The target was the HMA domain-containing protein from Mageeibacillus indolicus.

Target sequence: MSLFGIKPNNNKYEITLHVKGMMCSHCEAMVNKALDVIPGIISHSAAAATGEVRIIAGEVLSEEMLAGAVTGLGYQLIDYQIRKL

Starting nanobody, numbered sequentially along the chain: QVQLVESGGGLVQAGGSLRLSCAASGSISKIITMGWYRQAPGKQRELVAVINFVGYAKYADSVEGRSTISSDNAKNTVYLQLSSLKPEDTAVYYCNAHLVLRDDPEGLYDYWGQGTQVTVSS

Structure prediction before any mutation:
């Protein structure tokens, strides 16, 4: 908690990626591990059953920024959606 | 089998700099993250810095602004440059990697190096 009267930016964004090729739980683990390091992500989850990767972020993260974590593992990024929460 | 080998540790004067290296060898299909942790006597092991295969990195608050992590993916090697060293940076520094083995493409494995001592004198 800040002790100096400076309030943090409370903006949150939900980013949804749809990914082709992520077919099992170990695929989820690899994507999640790569995302763990990306600055600005508050939380994330990958679901092989739906091909969905859901990200909560404290700032807008571009499609290009996130695409490397998916394509560098051999998966295909099908869709990127972002909304302010 | 995978082996992580650290180098670059030693004795350094306060205010000085050093560069740690860690090379991963073995039947590796892909390294997802590599990074550095440290442990001072009587303390818990703590993160120093971590980098992923895309090139994004995170740093502990205690070293942010005076450390840089980088990687040479072709050599499966990660580097940590520490500057403005303080006596409280004295610790054993451990390399860590999360990676996929060639022989088990469905597993994500966690490997650690043996550690390298860094001692910062005043």
């Amino acid at each position: 908690m800040s002790l100096f009267g400076i309030k943090p930016n409370n903006n949150k964004y939900e980013i949804t990626l749809h990914v082709k090729g992520m077919m099992c739980s170990h695929c989820e683990a690899m994507v999640n591990k790569a995302l763990d390091v990306i600055p600005g992500i508050i939380s994330h989850s990958a679901a092989a059953a739906t091909g969905e990767v859901r990200i909560i972020a404290g700032e807008v993260l571009s499609e290009e920024m996130l695409a490397g974590a998916v394509t560098g593992l051999g998966y295909q990024l099908i869709d990127y959606q972002i909304r302010k929460l | 089998q995978v082996q992580l080998v650290e180098s670059g540790g030693g004795l350094v004067q306060a205010g000085g700099s050093l560069r740690l290296s860690c090379a991963a060898s073995g039947s590796i299909s892909k390294i997802i993250t590599m990074g550095w942790y440290r442990q001072a006597p009587g303390k818990q092991r703590e993160l120093v810095a971590v980098i992923n295969f895309v090139g994004y990195a995170k740093y502990a608050d205690s070293v942010e602004g005076r450390s840089t992590i980088s990687s040479d993916n072709a050599k499966n090697t990660v580097y940590l440059q520490l500057s403005s060293l303080k006596p409280e940076d004295t610790a054993v520094y451990y390399c860590n990697a999360h990676l996929v083995l060639r022989d088990d493409p469905e597993g994500l494995y966690d490997y650690w190096g043996q550690g390298t001592q860094v001692t910062v004198s005043s």

All structures and outcomes here were computed predictions, and nothing was measured in a lab.

The predicted outcome of Asn52Thr with Glu106His for engagement of the target was a large loss. In the reference, the starting nanobody, Asn52 of CDR2 hydrogen-bonded to the backbone of target Ala34 and lay against target Val37, while Glu106 of CDR3 rested on target His26. The candidate had no reliable pose. A shorter threonine may have missed the backbone, but the two replacements could not be separated.

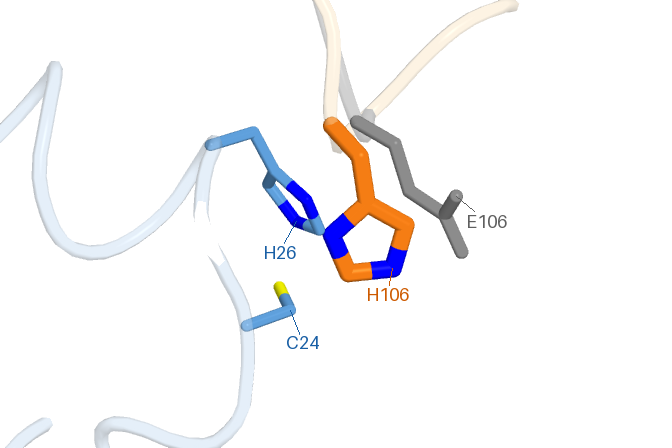
Glu106His laid onto the reference pose near target Cys24 and His26, with the old side chain gray, the new one orange and target residues blue. These views use one predicted model apiece and draw its polar contacts as dashes; only those that persist from model to model count as bonds in the text.

In the mutant carrying Asn52Arg, Val54Ala, Tyr56Met and Glu106Leu, predicted target binding was greatly diminished. Binder Val54 had covered target Gly68 and Ala69, and binder Tyr56 had spread over target Val37, Ile38, Pro39 and Met65. No dependable complex emerged. Giving up a ring on that nonpolar patch and putting a long, charged arginine at position 52 were both plausible costs.

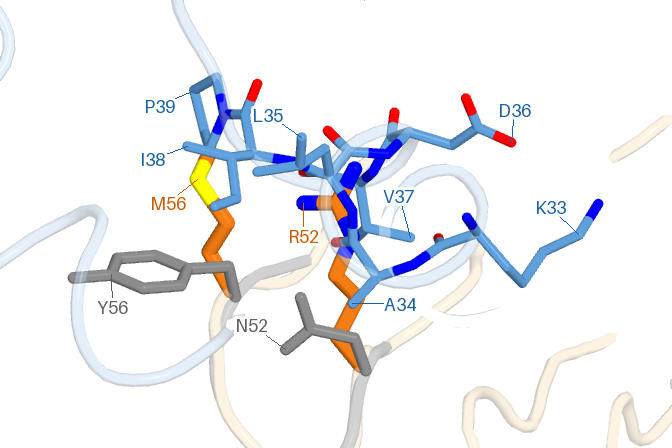
Tyr56Met and Asn52Arg laid onto the reference pose beside target residues Lys33 to Pro39.

Versus the reference, Ala57Thr was predicted to bind far worse. This CDR2 alanine only grazed target Val37 and Pro39, yet the threonine candidate could not be placed with confidence. The contacts did not explain so large an effect.

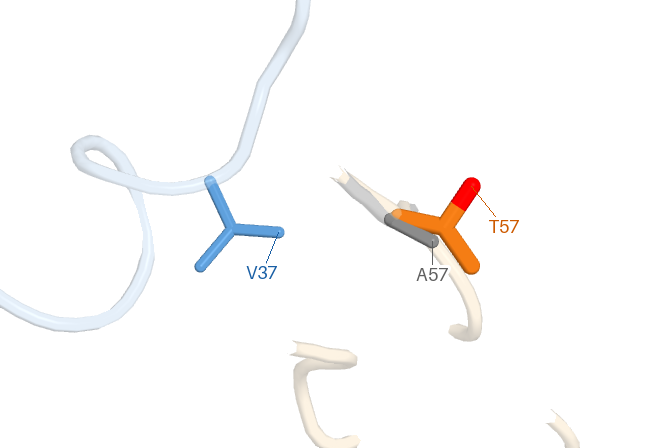
Ala57Thr laid onto the reference pose near target Val37.

The modelled outcome of Thr33Ile, Val54Asp, Tyr56Phe and Val100Tyr together was a steep loss. Binder Thr33 had leaned on target Lys33, and binder Val100 on target Met30. The candidate enlarged both, put a charge where valine had met target Gly68 and Ala69, and removed the hydroxyl at position 56. Crowding or a poorly solvated aspartate might have been responsible, but there was no trustworthy pose to check.

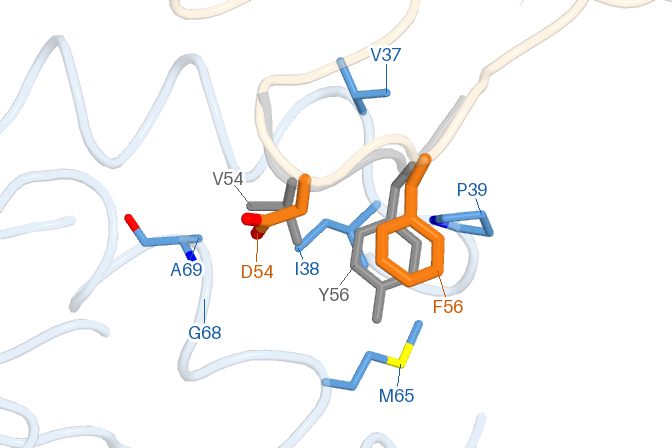
Tyr56Phe and Val54Asp laid onto the reference pose by target Val37, Ile38, Pro39, Met65, Gly68 and Ala69.

For mutant Ile32Ser, computed target binding fell sharply. Ile32 of CDR1 had sat against Lys33 and Ala34 on a target helix, and with serine the model found no convincing arrangement. Since this was the only replacement, it suggested that the helix face needed more nonpolar surface than a small polar side chain supplied.

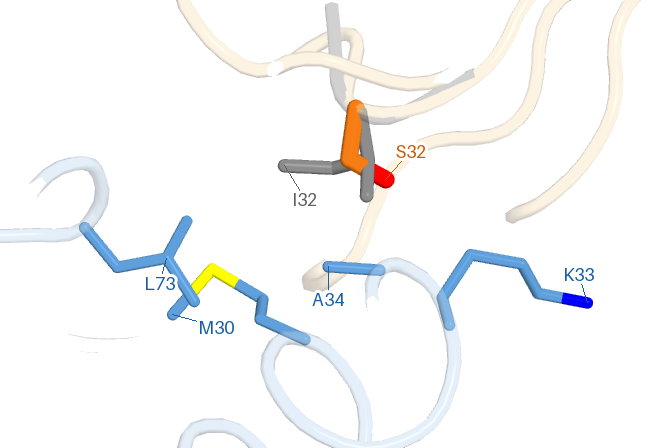
Ile32Ser laid onto the reference pose among target Met30, Lys33, Ala34 and Leu73.

Against the reference, a candidate with Ile32Leu, Met34Ser, Ala57Thr and Val100Leu was expected to bind much worse, and its pose was uncertain. The leucines kept nonpolar character but changed the shapes facing target Lys33, Ala34 and Met30. Binder Met34 had made no lasting contact with the target. Ala57Thr had already been damaging alone, so the result said little about the other replacements.

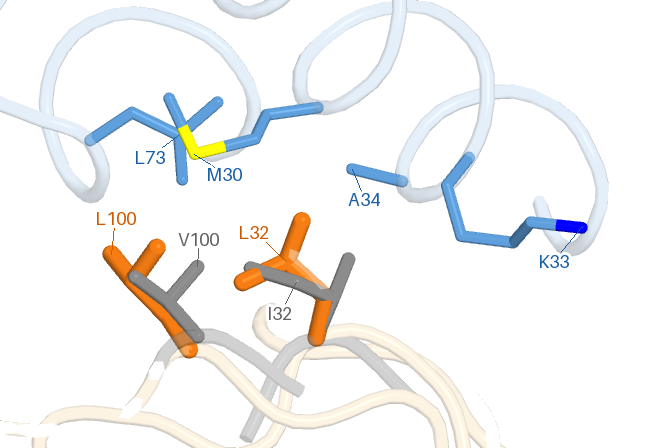
Ile32Leu and Val100Leu laid onto the reference pose near target Met30, Lys33, Ala34 and Leu73.

The predicted result of Phe53Asn, Val54Asn, Tyr56Leu and Lys58Phe was a large loss of engagement. Binder Phe53 had nestled among target Ala34, Ala69, Gly72 and Leu73, bridging two helices, and binder Lys58 had hydrogen-bonded to the backbone of target Asp36 while touching Val37. No credible pose remained. Removing both of these CDR2 rings probably cost much of the nonpolar fit, although no single replacement could be blamed.

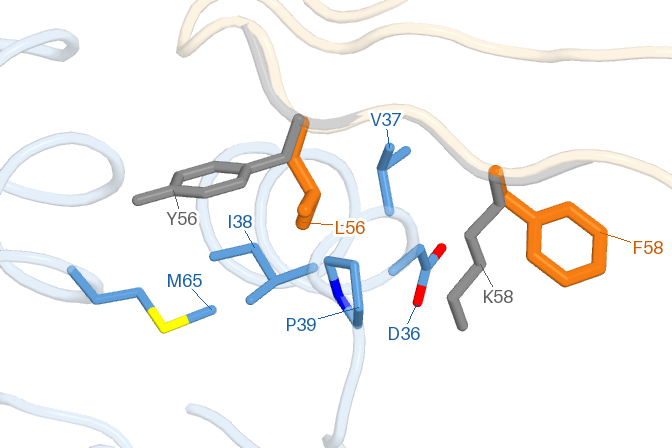
Lys58Phe and Tyr56Leu laid onto the reference pose beside target Asp36, Val37, Ile38, Pro39 and Met65.

In mutant Val50Leu with Gly107Ile, predicted target binding was enhanced. Leucine kept the CDR2 contact with target Val37 using a longer side chain. In CDR3, glycine had made no steady contact, whereas isoleucine reached target His26. The added nonpolar surface may have outweighed the loss of the hydrogen bond from binder Lys58 to target Asp36. The credit belonged to the pair, and this candidate became the reference.

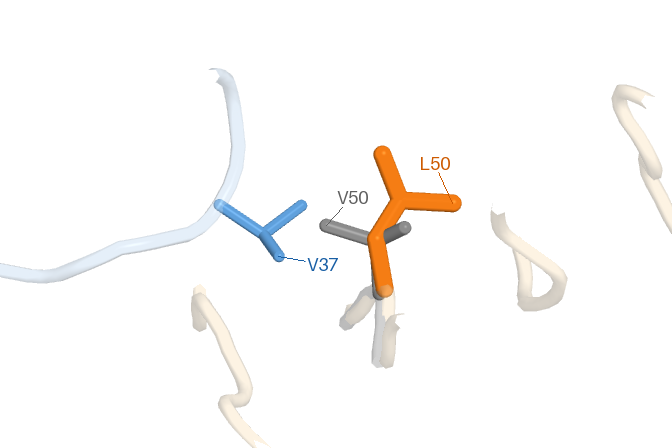
Val50Leu next to target Val37.

Versus that reference, Val54Gln was predicted to bind better. Valine at this stage touched only target Gly68. Glutamine lay along both Gly68 and Ala69 and hydrogen-bonded to the backbone of target Met65, so its length and amide tip appeared to suit a helix surface left open by small residues. A backbone hydrogen bond from binder Glu106 to target His26 disappeared, but the replacement was carried forward.

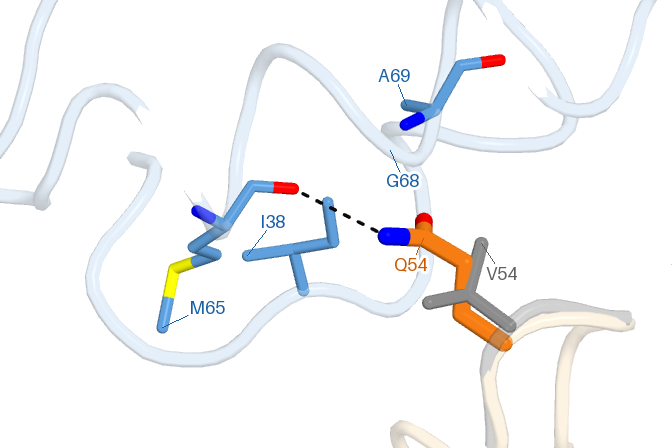
Val54Gln with target Ile38, Met65, Gly68 and Ala69.

The computed outcome of Gln54Leu with His98Asp was a loss. Leucine could not form the hydrogen bond to target Met65 and retained only target Ala69. Aspartate in CDR3 stayed against target Lys33 and added a salt bridge to it. Elsewhere, binder Tyr56 picked up target Val37, while binder Lys30 left target Leu73 and binder Leu108 left target Lys33. The missing amide seemed the likelier cost, and the reference stood.

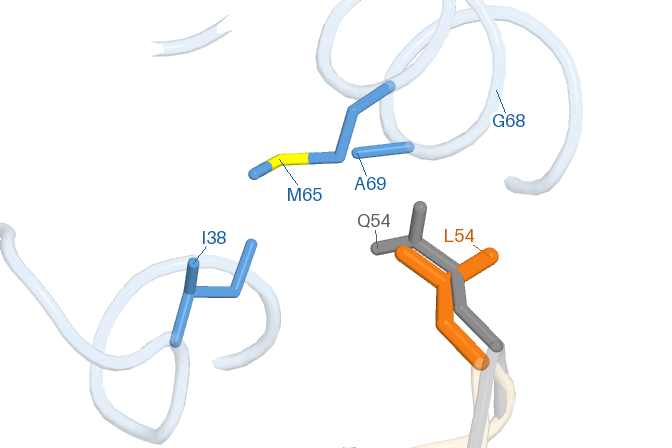
Gln54Leu with target Ile38, Met65, Gly68 and Ala69.

For mutant Glu106Thr, modelled target binding was essentially preserved. Both side chains merely brushed target His26, which suggested that neither the charge nor the length of glutamate mattered much at this edge of the interface. The replacement was not retained.

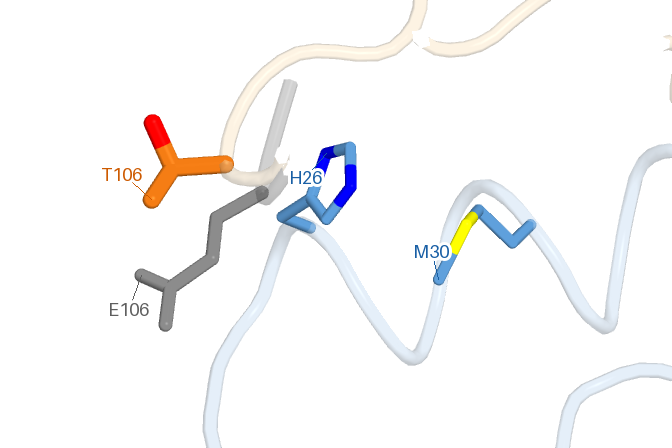
Glu106Thr near target His26 and Met30.

Compared with the reference, the combination of Ile51Val, Phe53Leu, Lys58Arg and His98Phe was predicted to bind far worse. Leucine at 53 held none of the contacts the ring had made with target Ala34, Ala69, Gly72 and Leu73, and valine at 51 lost a faint touch on target Val37. Binder Arg58 and Phe98 still met target Val37 and Lys33, respectively. Binder Lys30 lost its hydrogen bond to the backbone of target Gly72, and binder Leu108 slipped off target Lys33. The vacated site between the helices was the most likely cause, though it was not tested alone.

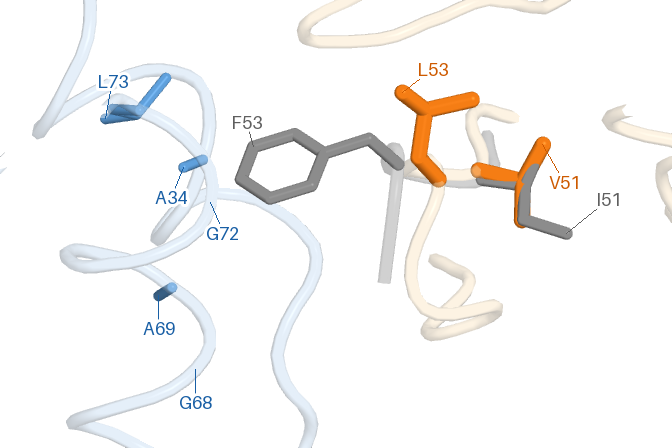
Phe53Leu and Ile51Val with target Ala34, Gly68, Ala69, Gly72 and Leu73.

The expected outcome of Thr33Trp with His98Gln was a large loss. Both original binder residues had pressed on target Lys33, and the candidate yielded no reliable complex. Tryptophan may have been too bulky for the space threonine occupied, but a contribution from the glutamine could not be excluded.

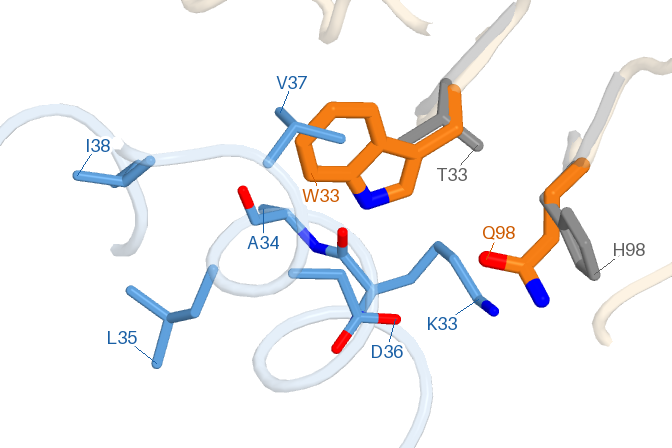
Thr33Trp and His98Gln laid onto the reference pose beside target residues Lys33 to Ile38.

In mutant Leu108His, predicted target binding was strongly diminished. The CDR3 leucine had covered target Ala29, Met30 and Lys33. Histidine kept Ala29 and Met30 but not Lys33, and binder Lys30 came away from target Leu73. A flat, polar ring probably matched this largely nonpolar stretch of helix less well than leucine did.

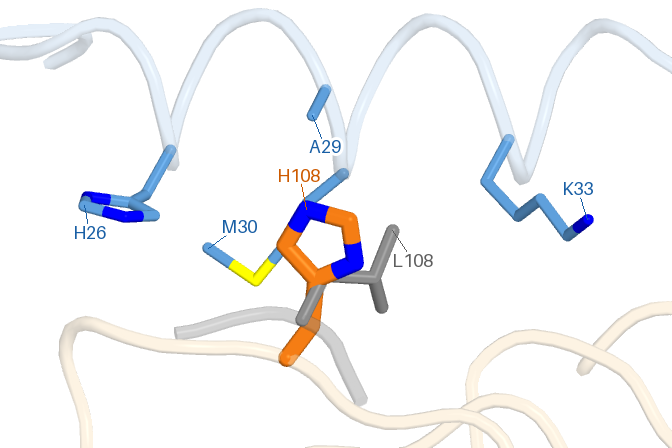
Leu108His against target His26, Ala29, Met30 and Lys33.

Versus the reference, Asn52Lys with Ile107Met was modelled as binding far worse, with no secure pose. The candidate gave up the short amide bonded to the backbone of target Ala34 and the branched side chain on target His26. Threonine, arginine and lysine at position 52 had each accompanied a large loss, hinting at a specific need for asparagine, though always alongside other replacements.

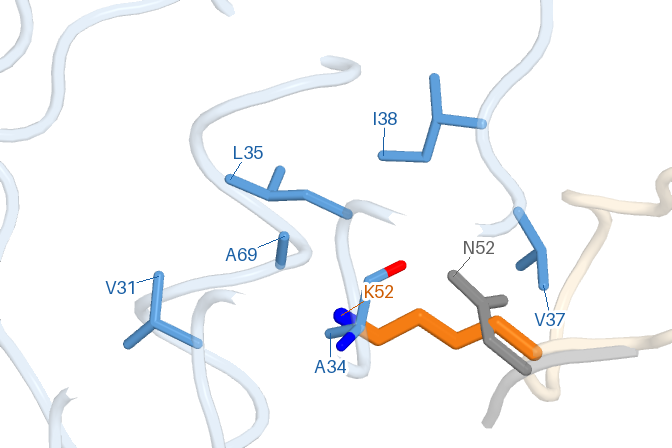
Asn52Lys laid onto the reference pose among target Val31, Ala34, Leu35, Val37, Ile38 and Ala69.

The predicted outcome of His98Asp, Val100Thr, Glu106Ser and Asp110Glu, all in CDR3, was an improvement. Asp98 again formed a salt bridge with target Lys33, this time with binder Gln54 intact. Binder Thr100 kept valine's contact with target Met30, Ser106 skimmed target Cys24, His26 and Met30, and position 110 still made no steady contact. Binder Ile32 gained target Met30, while binder Leu108 lost target Lys33, so that contact was apparently dispensable here. The charge pair was a plausible but unisolated source of the gain. All four replacements entered the reference.

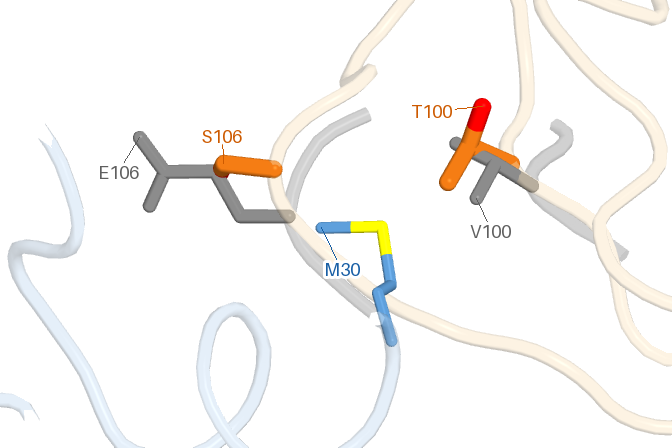
Glu106Ser and Val100Thr near target Met30.

For the mutant with Leu50Val, Gln54Leu, Tyr56Phe and Ala57Thr, computed target binding was diminished. Leucine at 54 again lost the Met65 hydrogen bond and the Gly68 contact on the target. Binder Val50 stayed on target Val37, Phe56 added Val37 to the tyrosine's contacts, and Thr57 only grazed it. Binder Lys58 regained its bond to target Asp36, but binder Lys30 lost target Leu73 and binder Phe53 lost target Ala34. The second decline with Gln54Leu pointed toward the amide, and the reference was kept.

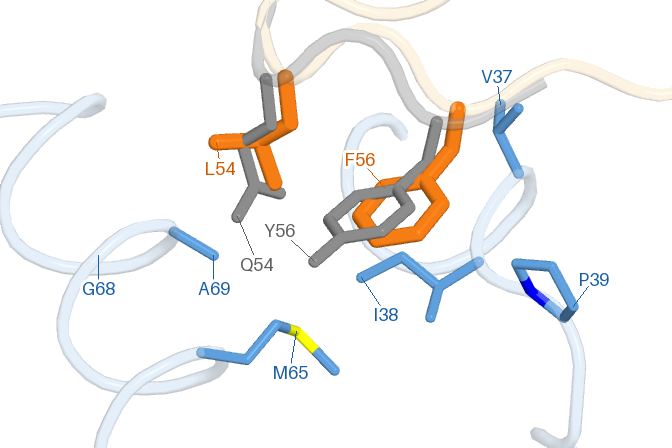
Tyr56Phe and Gln54Leu with target Val37, Ile38, Pro39, Met65, Gly68 and Ala69.

The best design carried Val50Leu, Val54Gln, His98Asp, Val100Thr, Glu106Ser, Gly107Ile and Asp110Glu. It was predicted to bind far better than the starting nanobody, with a confidently modelled interface.

Final sequence: QVQLVESGGGLVQAGGSLRLSCAASGSISKIITMGWYRQAPGKQRELVALINFQGYAKYADSVEGRSTISSDNAKNTVYLQLSSLKPEDTAVYYCNADLTLRDDPSILYEYWGQGTQVTVSS

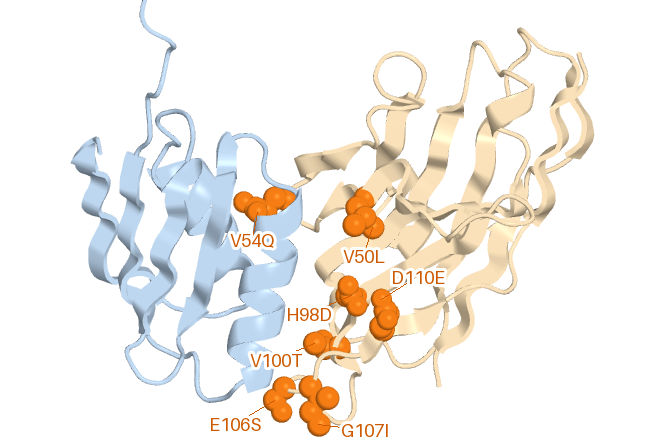
The whole final complex, with the target pale blue, the binder pale orange and the side chains that differed from the start as orange spheres.

Overall, the predictions favored nonpolar cover on the target's helices, combined with hydrogen bonds to its backbone. In CDR2 this meant phenylalanine at 53 between target Ala34 and Leu73, leucine at 50 on target Val37, and an aromatic ring at 56 over target Ile38, Pro39 and Met65. Asn52 and Gln54 supplied amides for the backbone of target Ala34 and Met65. In CDR1, the favored residues were Lys30 bonded to target Gly72, and Ile32 and a compact Thr33 against target Lys33. In CDR3, they were an acidic side chain at 98 opposite that lysine, valine or threonine at 100 on target Met30, isoleucine at 107 on target His26, and leucine at 108 over target Ala29 and Met30. Position 106 tolerated small polar residues.

The clearest replacements to avoid, each predicted to be costly alone, were Ile32Ser, Leu108His and the unexplained Ala57Thr. On the weaker evidence of combined replacements, the predictions also disfavored changing Asn52, removing the ring at 53, adding bulk at 33, and trading the glutamine at 54 for leucine.